A lone tyrosine sat in a loop at one edge of the binding site, beside a helix whose leucine and isoleucine side chains were bordered by acidic residues. The target was a Stage 0 sporulation protein A homolog from Eubacteriales, and the binder was a nanobody.

Target sequence: MKKRDILIIDDDVDLASITKELLEDYKYFVEWASSAEKAYDMMLDTNYKLIVLDINLPGDSGFDFCRELRKTCTVPIIFVSSRTSETDRITGLDLGADDYLPKPYSLQELLSRIKANLRRAYGFLEGQSNYIFKDLMVDVASRRVTLKELEIPLALREFDLLKYMIEHKDTALSKEKILSEVWGSYSQVEPSTVAVHIRWLREKLEENPSKPERLKTVWGVGYIFDSK

Starting nanobody: QVQLQESGGGLVQPGGSLRLSCAASGTDEVIEAMGWYRQAPGKERELVASIRKNGKARYAESVEGRFTISRDNVKNTLYLQMNSLKPEDTAMYYCRDYFTNSWGQGTQVTVSS

In silico complex, binder last:
């Protein structure tokens, strides 16, 4: 299964393409689909963390898509629409959408709602997995990291990398395996991207990034999260 | 409410040039992304070029190298410099604000001998 952050579903392909570019400036992996049918096809082989869904789709409406998806899936959904009546907003939320964003909106408003819905959805998932390693705390459900009780902001891929290594603590992981599991199979991202993200994590989490005590290099193999 | 007004269309010979303008009003904020579209008789409206407020531009293949999109963020005005015009560029040209989905009324460009 491929892993991506955001799926945009909107028959306005030019708006979808521009929105994808703008969100990628904020380090999200974004794809878009021009129809509900195409979105379903893409979701067969790709896991998305959040959906931005236009209510006005050709054929079946975005409401219909949300209704059908909610039979089997809990991925956060933000409706986007020029339909701004209280009735339409209530209808979307009653069908299981997580948020409603009326047009016109700013990019910053969209980003704020994306961040809020990612935090709300994944901070309240089942399995209260807290990892504590000395003064480092990682709350997987809420996607929060604290060091010496101070919250450390991580980008989505930085958190996903840290989470994967913690889940495989004290096990050496090759760059190729890390790339495949965190960025997905068939990614055009080079293994050097793993090294860059390890360096960014060290800068945020290690007392001395040059002499890491947590995120160590295993010569000839890759990287290890040392849990002691 | 964002309102868009195009201007600069007209009749021009093949190989000629025109400069289209689109003035935006009804907002004090710099528009995040704008674009030019065109629609020829009997055809669907198609993207010609788009530009973000940071200046990053995109072009349809049919116009790349011939057209230049630009914008003035202080005036909230969008431009399209059209060079080396061909009869196939004949169309009504529309300005768009992407996030408000606002459209202008259009300005006609006619390329004929």
């Amino acid at each position: 299964m491929k892993k991506r952050d955001i799926l945009i579903i909107d028959d306005d392909v030019d708006l979808a393409s521009i929105t994808k570019e703008l969100l990628e400036d904020y380090k999200y992996f974004v794809e878009w689909a021009s129809s509900a049918e195409k979105a379903y096809d893409m979701m067969l082989d790709t896991n998305y963390k959040l959906i931005v869904l236009d209510i006005n789709l050709p054929g079946d409406s975005g409401f219909d898509f949300c209704r059908e998806l909610r039979k089997t899936c809990t991925v956060p959904i933000i409706f986007v629409s020029s339909r701004t009546s209280e009735t339409d907003r209530i209808t979307g939320l009653d069908l299981g959408a997580d948020d409603y964003l009326p047009k016109p909106y700013s990019l910053q408003e969209l980003l704020s709602r994306i961040k809020a819905n990612l935090r709300r959805a994944y901070g309240f998932l089942e399995g209260q997995s807290n990892y504590i390693f000395k003064d480092l705390m990682v709350d997987v459900a809420s996607r929060r990291v604290t060091l010496k009780e101070l919250e450390i902001p991580l980008a989505l891929r930085e958190f996903d990398l840290l989470k994967y290594m913690i889940e495989h603590k004290d096990t050496a992981l090759s760059k190729e395996k890390i790339l495949s599991e965190v960025w997905g199979s068939y990614s055009q991202v080079e293994p050097s991207t793993v090294a860059v993200h390890i360096r960014w994590l060290r800068e945020k989490l290690e007392e001395n990034p040059s002499k890491p005590e947590r995120l160590k290099t295993v010569w000839g193999v890759g990287y290890i999260f040392d849990s002691k | 409410q964002v309102q868009l007004q195009e201007s600069g269309g007209g009749l021009v010979q093949p190989g000629g040039s025109l400069r289209l303008s689109c003035a935006a009003s009804g907002t004090d904020e710099v528009i995040e992304a704008m674009g030019w579209y065109r629609q020829a008789p009997g055809k669907e409206r198609e993207l010609v070029a788009s530009i973000r407020k940071n200046g990053k531009a995109r072009y349809a293949e049919s116009v790349e190298g011939r057209f230049t999109i630009s914008r003035d963020n202080v005036k909230n005005t969008l431009y399209l410099q059209m060079n080396s015009l061909k009869p196939e560029d004949t169309a009504m040209y529309y300005c768009r604000d992407y996030f408000t989905n606002s459209w202008g009324q259009g300005t006609q460009v006619t390329v004929s001998s």

Residues were numbered sequentially along each chain, not by an antibody scheme. Nothing was measured at the bench: all structures and changes in binding were computed predictions.

At the start, the nanobody's CDR3 lay across target residues L15, I18, L22, P104 and Y105 and reached D12. CDR2 paired with the target's E21 and D25, while framework residues Y37 and L47 met its D14.

## Step 1: T100M

The first substitution replaced T100 in CDR3, which rested against the target's P104. The modelled interaction got stronger, and the variant became the working design. M100 kept the P104 contact, and its neighbour F99 now also touched target T19. A longer, less polar side chain probably suited the proline ring better.

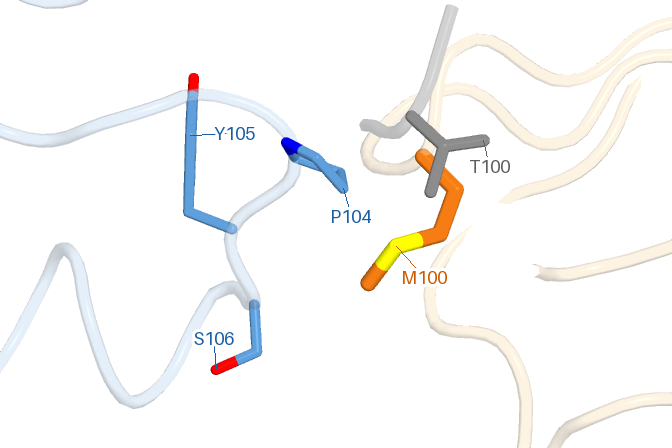
T100M near target P104, Y105 and S106, with the old side chain in gray, the new one in orange and target residues in blue. Dashes in these pictures mark polar contacts in a single prediction; the text goes by what most predictions agree on, which may be fewer bonds.

## Step 2: E32Y

E32 in CDR1, which lay against target L22 and L107, became tyrosine. Predicted affinity decreased, so E32 stayed. Y32 still touched L22 and hydrogen-bonded to D25 and the backbone of E21 and L22, but it left L107 and the binder shifted. Although hydrogen bonds also formed elsewhere, binder Y37 lost its bond to D14 and binder R52 its salt bridge to D25. Accommodating the ring may have cost more than the new bonds returned.

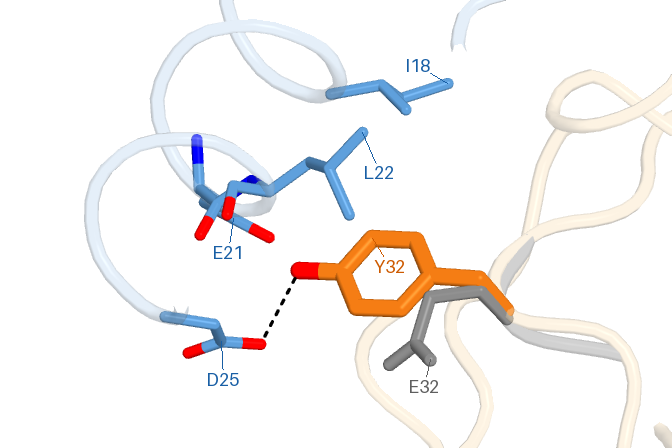
E32Y near target I18, E21, L22 and D25, with the old binder laid onto the new pose.

## Step 3: R52G and R58Y

Two CDR2 arginines changed together. R52 had formed salt bridges with target E21 and D25 and touched L22, while R58 had paired with E21 and hydrogen-bonded to S17. The variant was a poorer predicted binder and was set aside. G52 only grazed I18 and L22, Y58 met E21 through a hydrogen bond and packing, and binder N54 gained a bond to D25. Lost charge pairing or lost cover over L22 could have been responsible, but the substitutions were not separated.

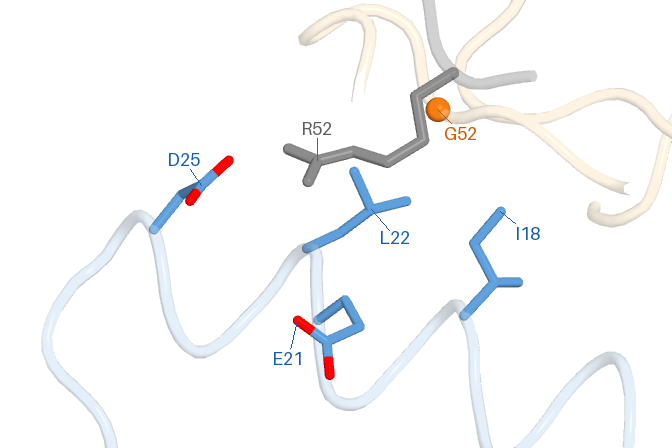
R52G beside target I18, E21, L22 and D25.

## Step 4: Y98A

Alanine replaced Y98 in CDR3, whose ring lay on target D14, L15 and I18. A large predicted loss followed, and Y98 was retained. The variant could not be placed reliably on the target, so its contacts were unknown. A methyl group presumably left too much of this helix surface uncovered.

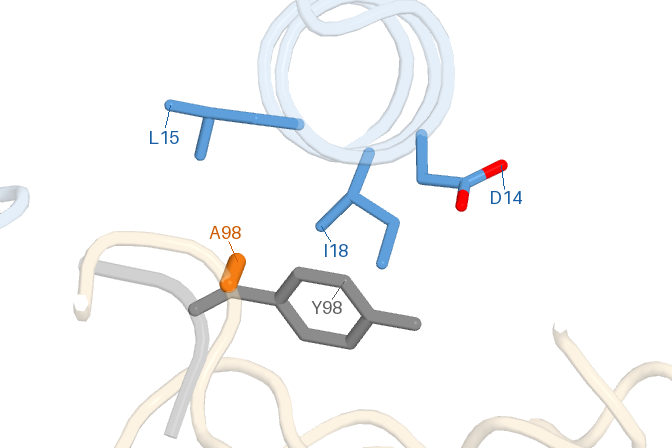
Y98A laid onto the earlier design's pose, with target D14, L15 and I18.

## Step 5: F99K

The adjacent F99, nestled among target L15, T19, L22 and Y105, was changed to lysine. This design was predicted to bind far worse and was dropped. No dependable binding arrangement emerged. The likely problem was trading an aromatic ring for a charge in a largely nonpolar patch.

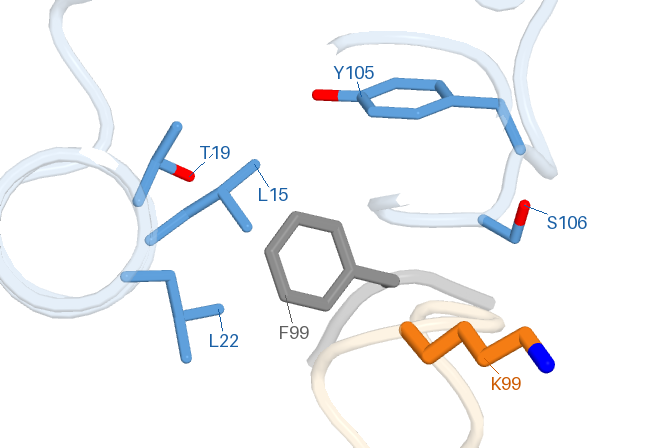
F99K with target L15, T19, L22, Y105 and S106.

## Step 6: E32M and Y98K

This step altered both E32, next to target L22 and L107, and Y98, over target D14, L15 and I18. The modelled interaction got much weaker, and neither substitution was kept. The binder's position became uncertain. Removing the ring at 98 was a plausible cause, given step 4, though the effect of E32M remained unknown.

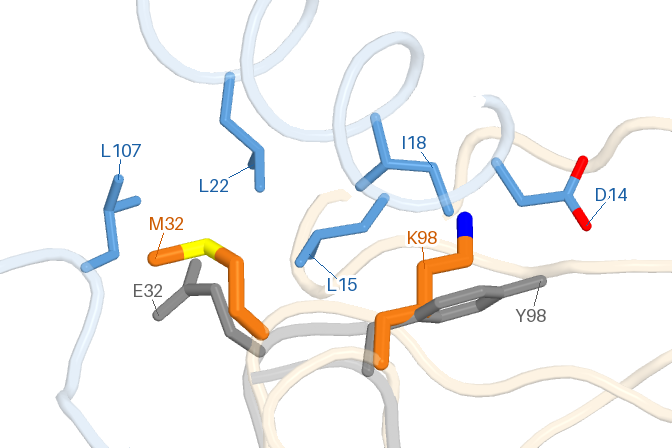
Y98K and E32M laid onto the earlier design's pose, with target D14, L15, I18, L22 and L107.

## Step 7: R52F

Phenylalanine took the place of CDR2's R52, which bridged to target E21 and D25 and leaned on L22. The result was a predicted gain, and F52 entered the working design. Its ring lay against I18, E21 and L22. Binder K56 gained a salt bridge to E21, and M100 reached target Y105. Position 52 seemed to profit more from covering the helix's nonpolar face than from pairing with its acids.

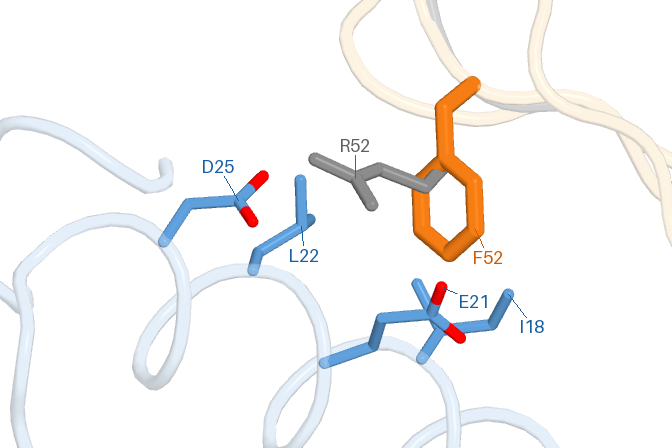
R52F beside target I18, E21, L22 and D25.

## Step 8: K56Q

K56 in CDR2, which lay along target E21 and formed a salt bridge with it, became glutamine. The variant was predicted to bind worse, so lysine remained. Q56 scarcely reached E21, suggesting that a long, positively charged side chain mattered here.

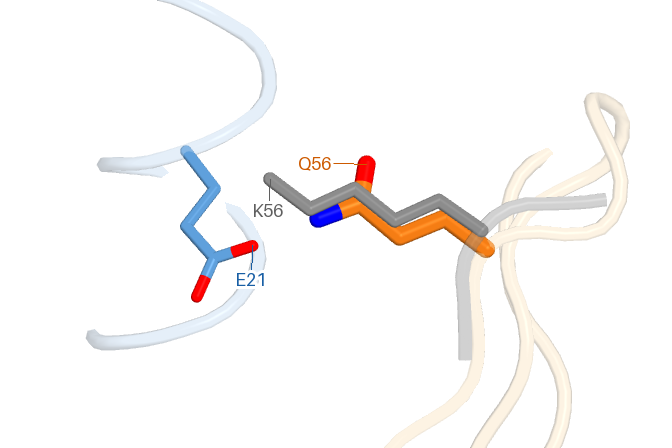
K56Q next to target E21.

## Step 9: R58I

Isoleucine replaced R58, the CDR2 residue hydrogen-bonded to target S17 and paired with E21. Predicted affinity was essentially unchanged, and the working design kept R58. I58 made no consistent contact with the target. The arginine's contacts apparently added little, perhaps because binder K56 already engaged E21.

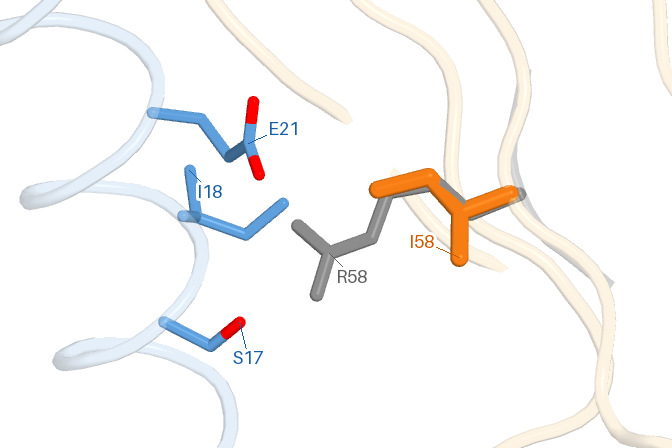
R58I with target S17, I18 and E21.

## Step 10: F52K and Y98R

Two aromatic residues became basic: F52, on target I18, E21 and L22, and Y98, on target D14, L15 and I18. The pair brought a predicted loss and was discarded. K52 touched L22 and bridged to D25, while R98 touched I18 and bridged to D14. Binder R96 also paired with D14, but L47 lost that residue, K56 lost its bridge to E21, and R58 its bond to S17. The added charge pairs seemingly did not make up for the lost rings and disturbed contacts.

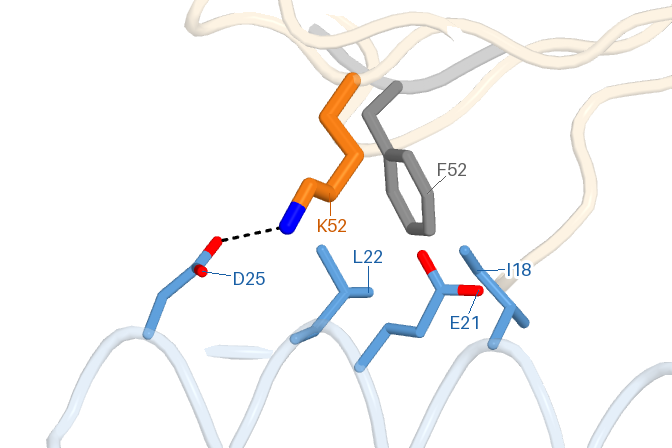
F52K beside target I18, E21, L22 and D25.

## Step 11: Y98L and M100V

Both substitutions fell in CDR3, where Y98 covered target D14, L15 and I18 and M100 lay along P104, Y105 and S106. Predicted affinity decreased sharply, leaving the working design as it was. There was no trustworthy pose to inspect. Leucine may have been a poor stand-in for a flat ring, or valine too short for the target loop, or both.

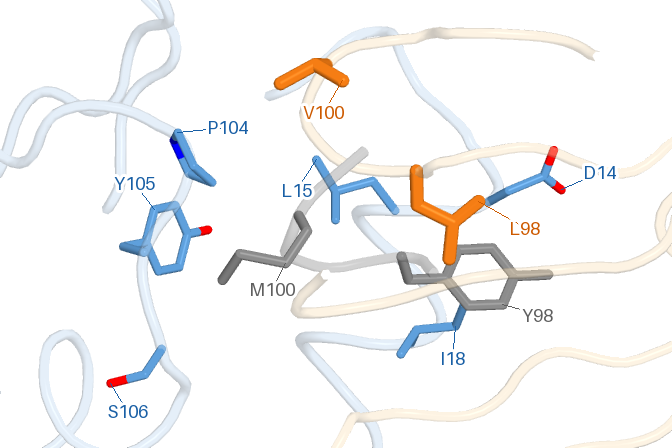
Y98L and M100V laid onto the earlier design's pose, with target D14, L15, I18, P104, Y105 and S106.

## Step 12: F52V and K56R

In CDR2, valine replaced F52, which touched target I18, E21 and L22, and arginine replaced K56, a partner of E21. This made a better predicted binder, and both were carried forward. V52 held on to I18 and L22, while R56 formed salt bridges with both E21 and D25. The smaller valine may have made room for arginine to span the acids, but neither substitution could be credited alone.

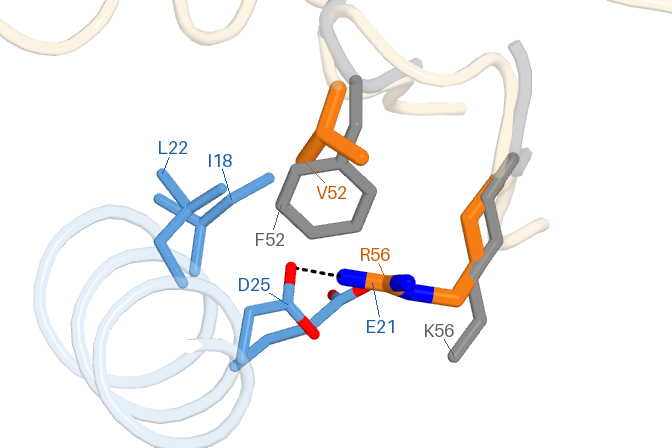
F52V and K56R with target I18, E21, L22 and D25.

## Step 13: R96K

R96 in CDR3, salt-bridged to target D12, was exchanged for lysine. The modelled interaction weakened, and arginine stayed. K96 still paired with D12, but binder Y37 and L47 no longer packed against D14, and V52 lost I18. Charge alone seemed insufficient; arginine's reach and shape may have helped seat the binder.

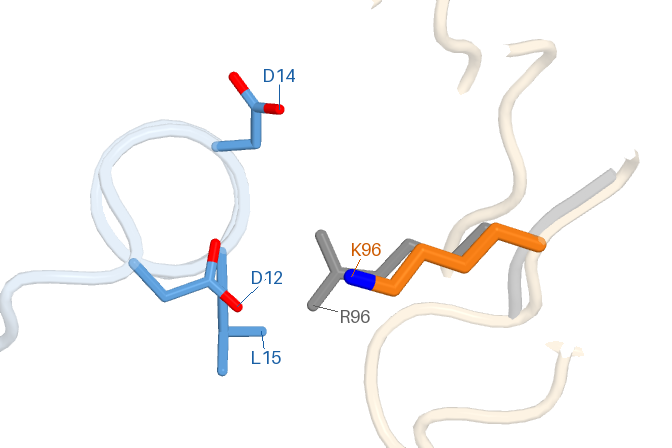
R96K near target D12, D14 and L15.

## Step 14: Y98F

This substitution removed the hydroxyl from Y98, which sat over target D14, L15 and I18. Predicted affinity increased, and F98 joined the working design. The ring remained on D14 and I18 but no longer touched L15, so the contacts did not explain the gain. Possibly the hydroxyl had been costly to bury.

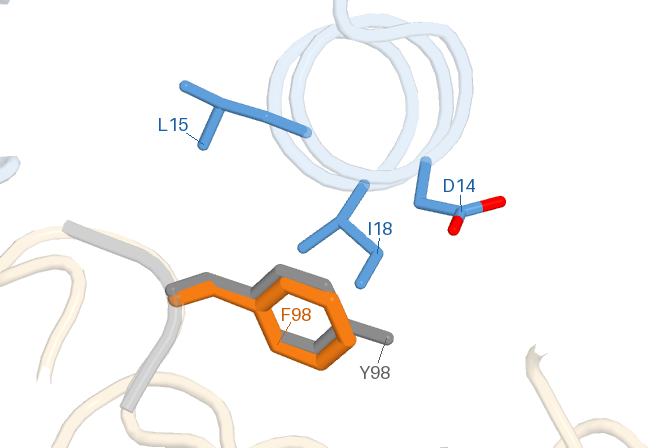
Y98F with target D14, L15 and I18.

## Step 15: R58Q and R96N

Neutral amides replaced R58 in CDR2 and R96 in CDR3, which paired with target E21 and D12, respectively. The outcome was a predicted loss, and both arginines were retained. Q58 hydrogen-bonded to E21, whereas N96 had no lasting target contact. Since R58 had been dispensable in step 9, losing the D12 bridge was the likelier cause, though it was not isolated.

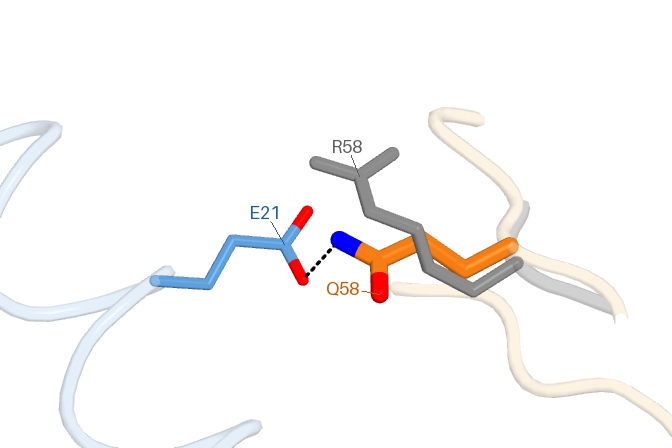
R58Q next to target E21.

## The final design

The best design came from step 14 and carried T100M, F52V, K56R and Y98F. It was predicted to bind far better than the starting nanobody, and its interface was modelled with confidence.

Final sequence: QVQLQESGGGLVQPGGSLRLSCAASGTDEVIEAMGWYRQAPGKERELVASIVKNGRARYAESVEGRFTISRDNVKNTLYLQMNSLKPEDTAMYYCRDFFMNSWGQGTQVTVSS

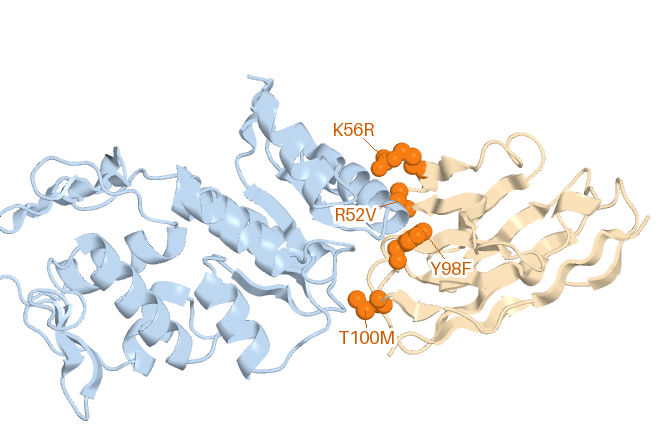
The final complex, with the target in pale blue, the binder in pale orange and side chains that differ from the start as orange spheres.

## What the target favored

The predictions favored a nonpolar core built on CDR3. Binder position 98 did best with an aromatic ring, preferably phenylalanine, over target D14 and I18. F99 covered L15, T19, L22, Y105 and L107, and methionine at 100 suited P104 and Y105. In CDR2, a hydrophobic residue at 52 fitted against target L22, either phenylalanine or valine alongside R56.

Around that core, the predictions favored arginine at binder position 96 for target D12 and a positive side chain at 56 for E21, with arginine also reaching D25. Framework Y37 and L47 stayed on D14, though neither was varied, and position 58 appeared more tolerant. The changes to avoid were tyrosine at 32, lysine at 96, a neutral amide at 56 and, above all, removing the rings at 98 or 99, even in exchange for a positive charge at this acid-rimmed site.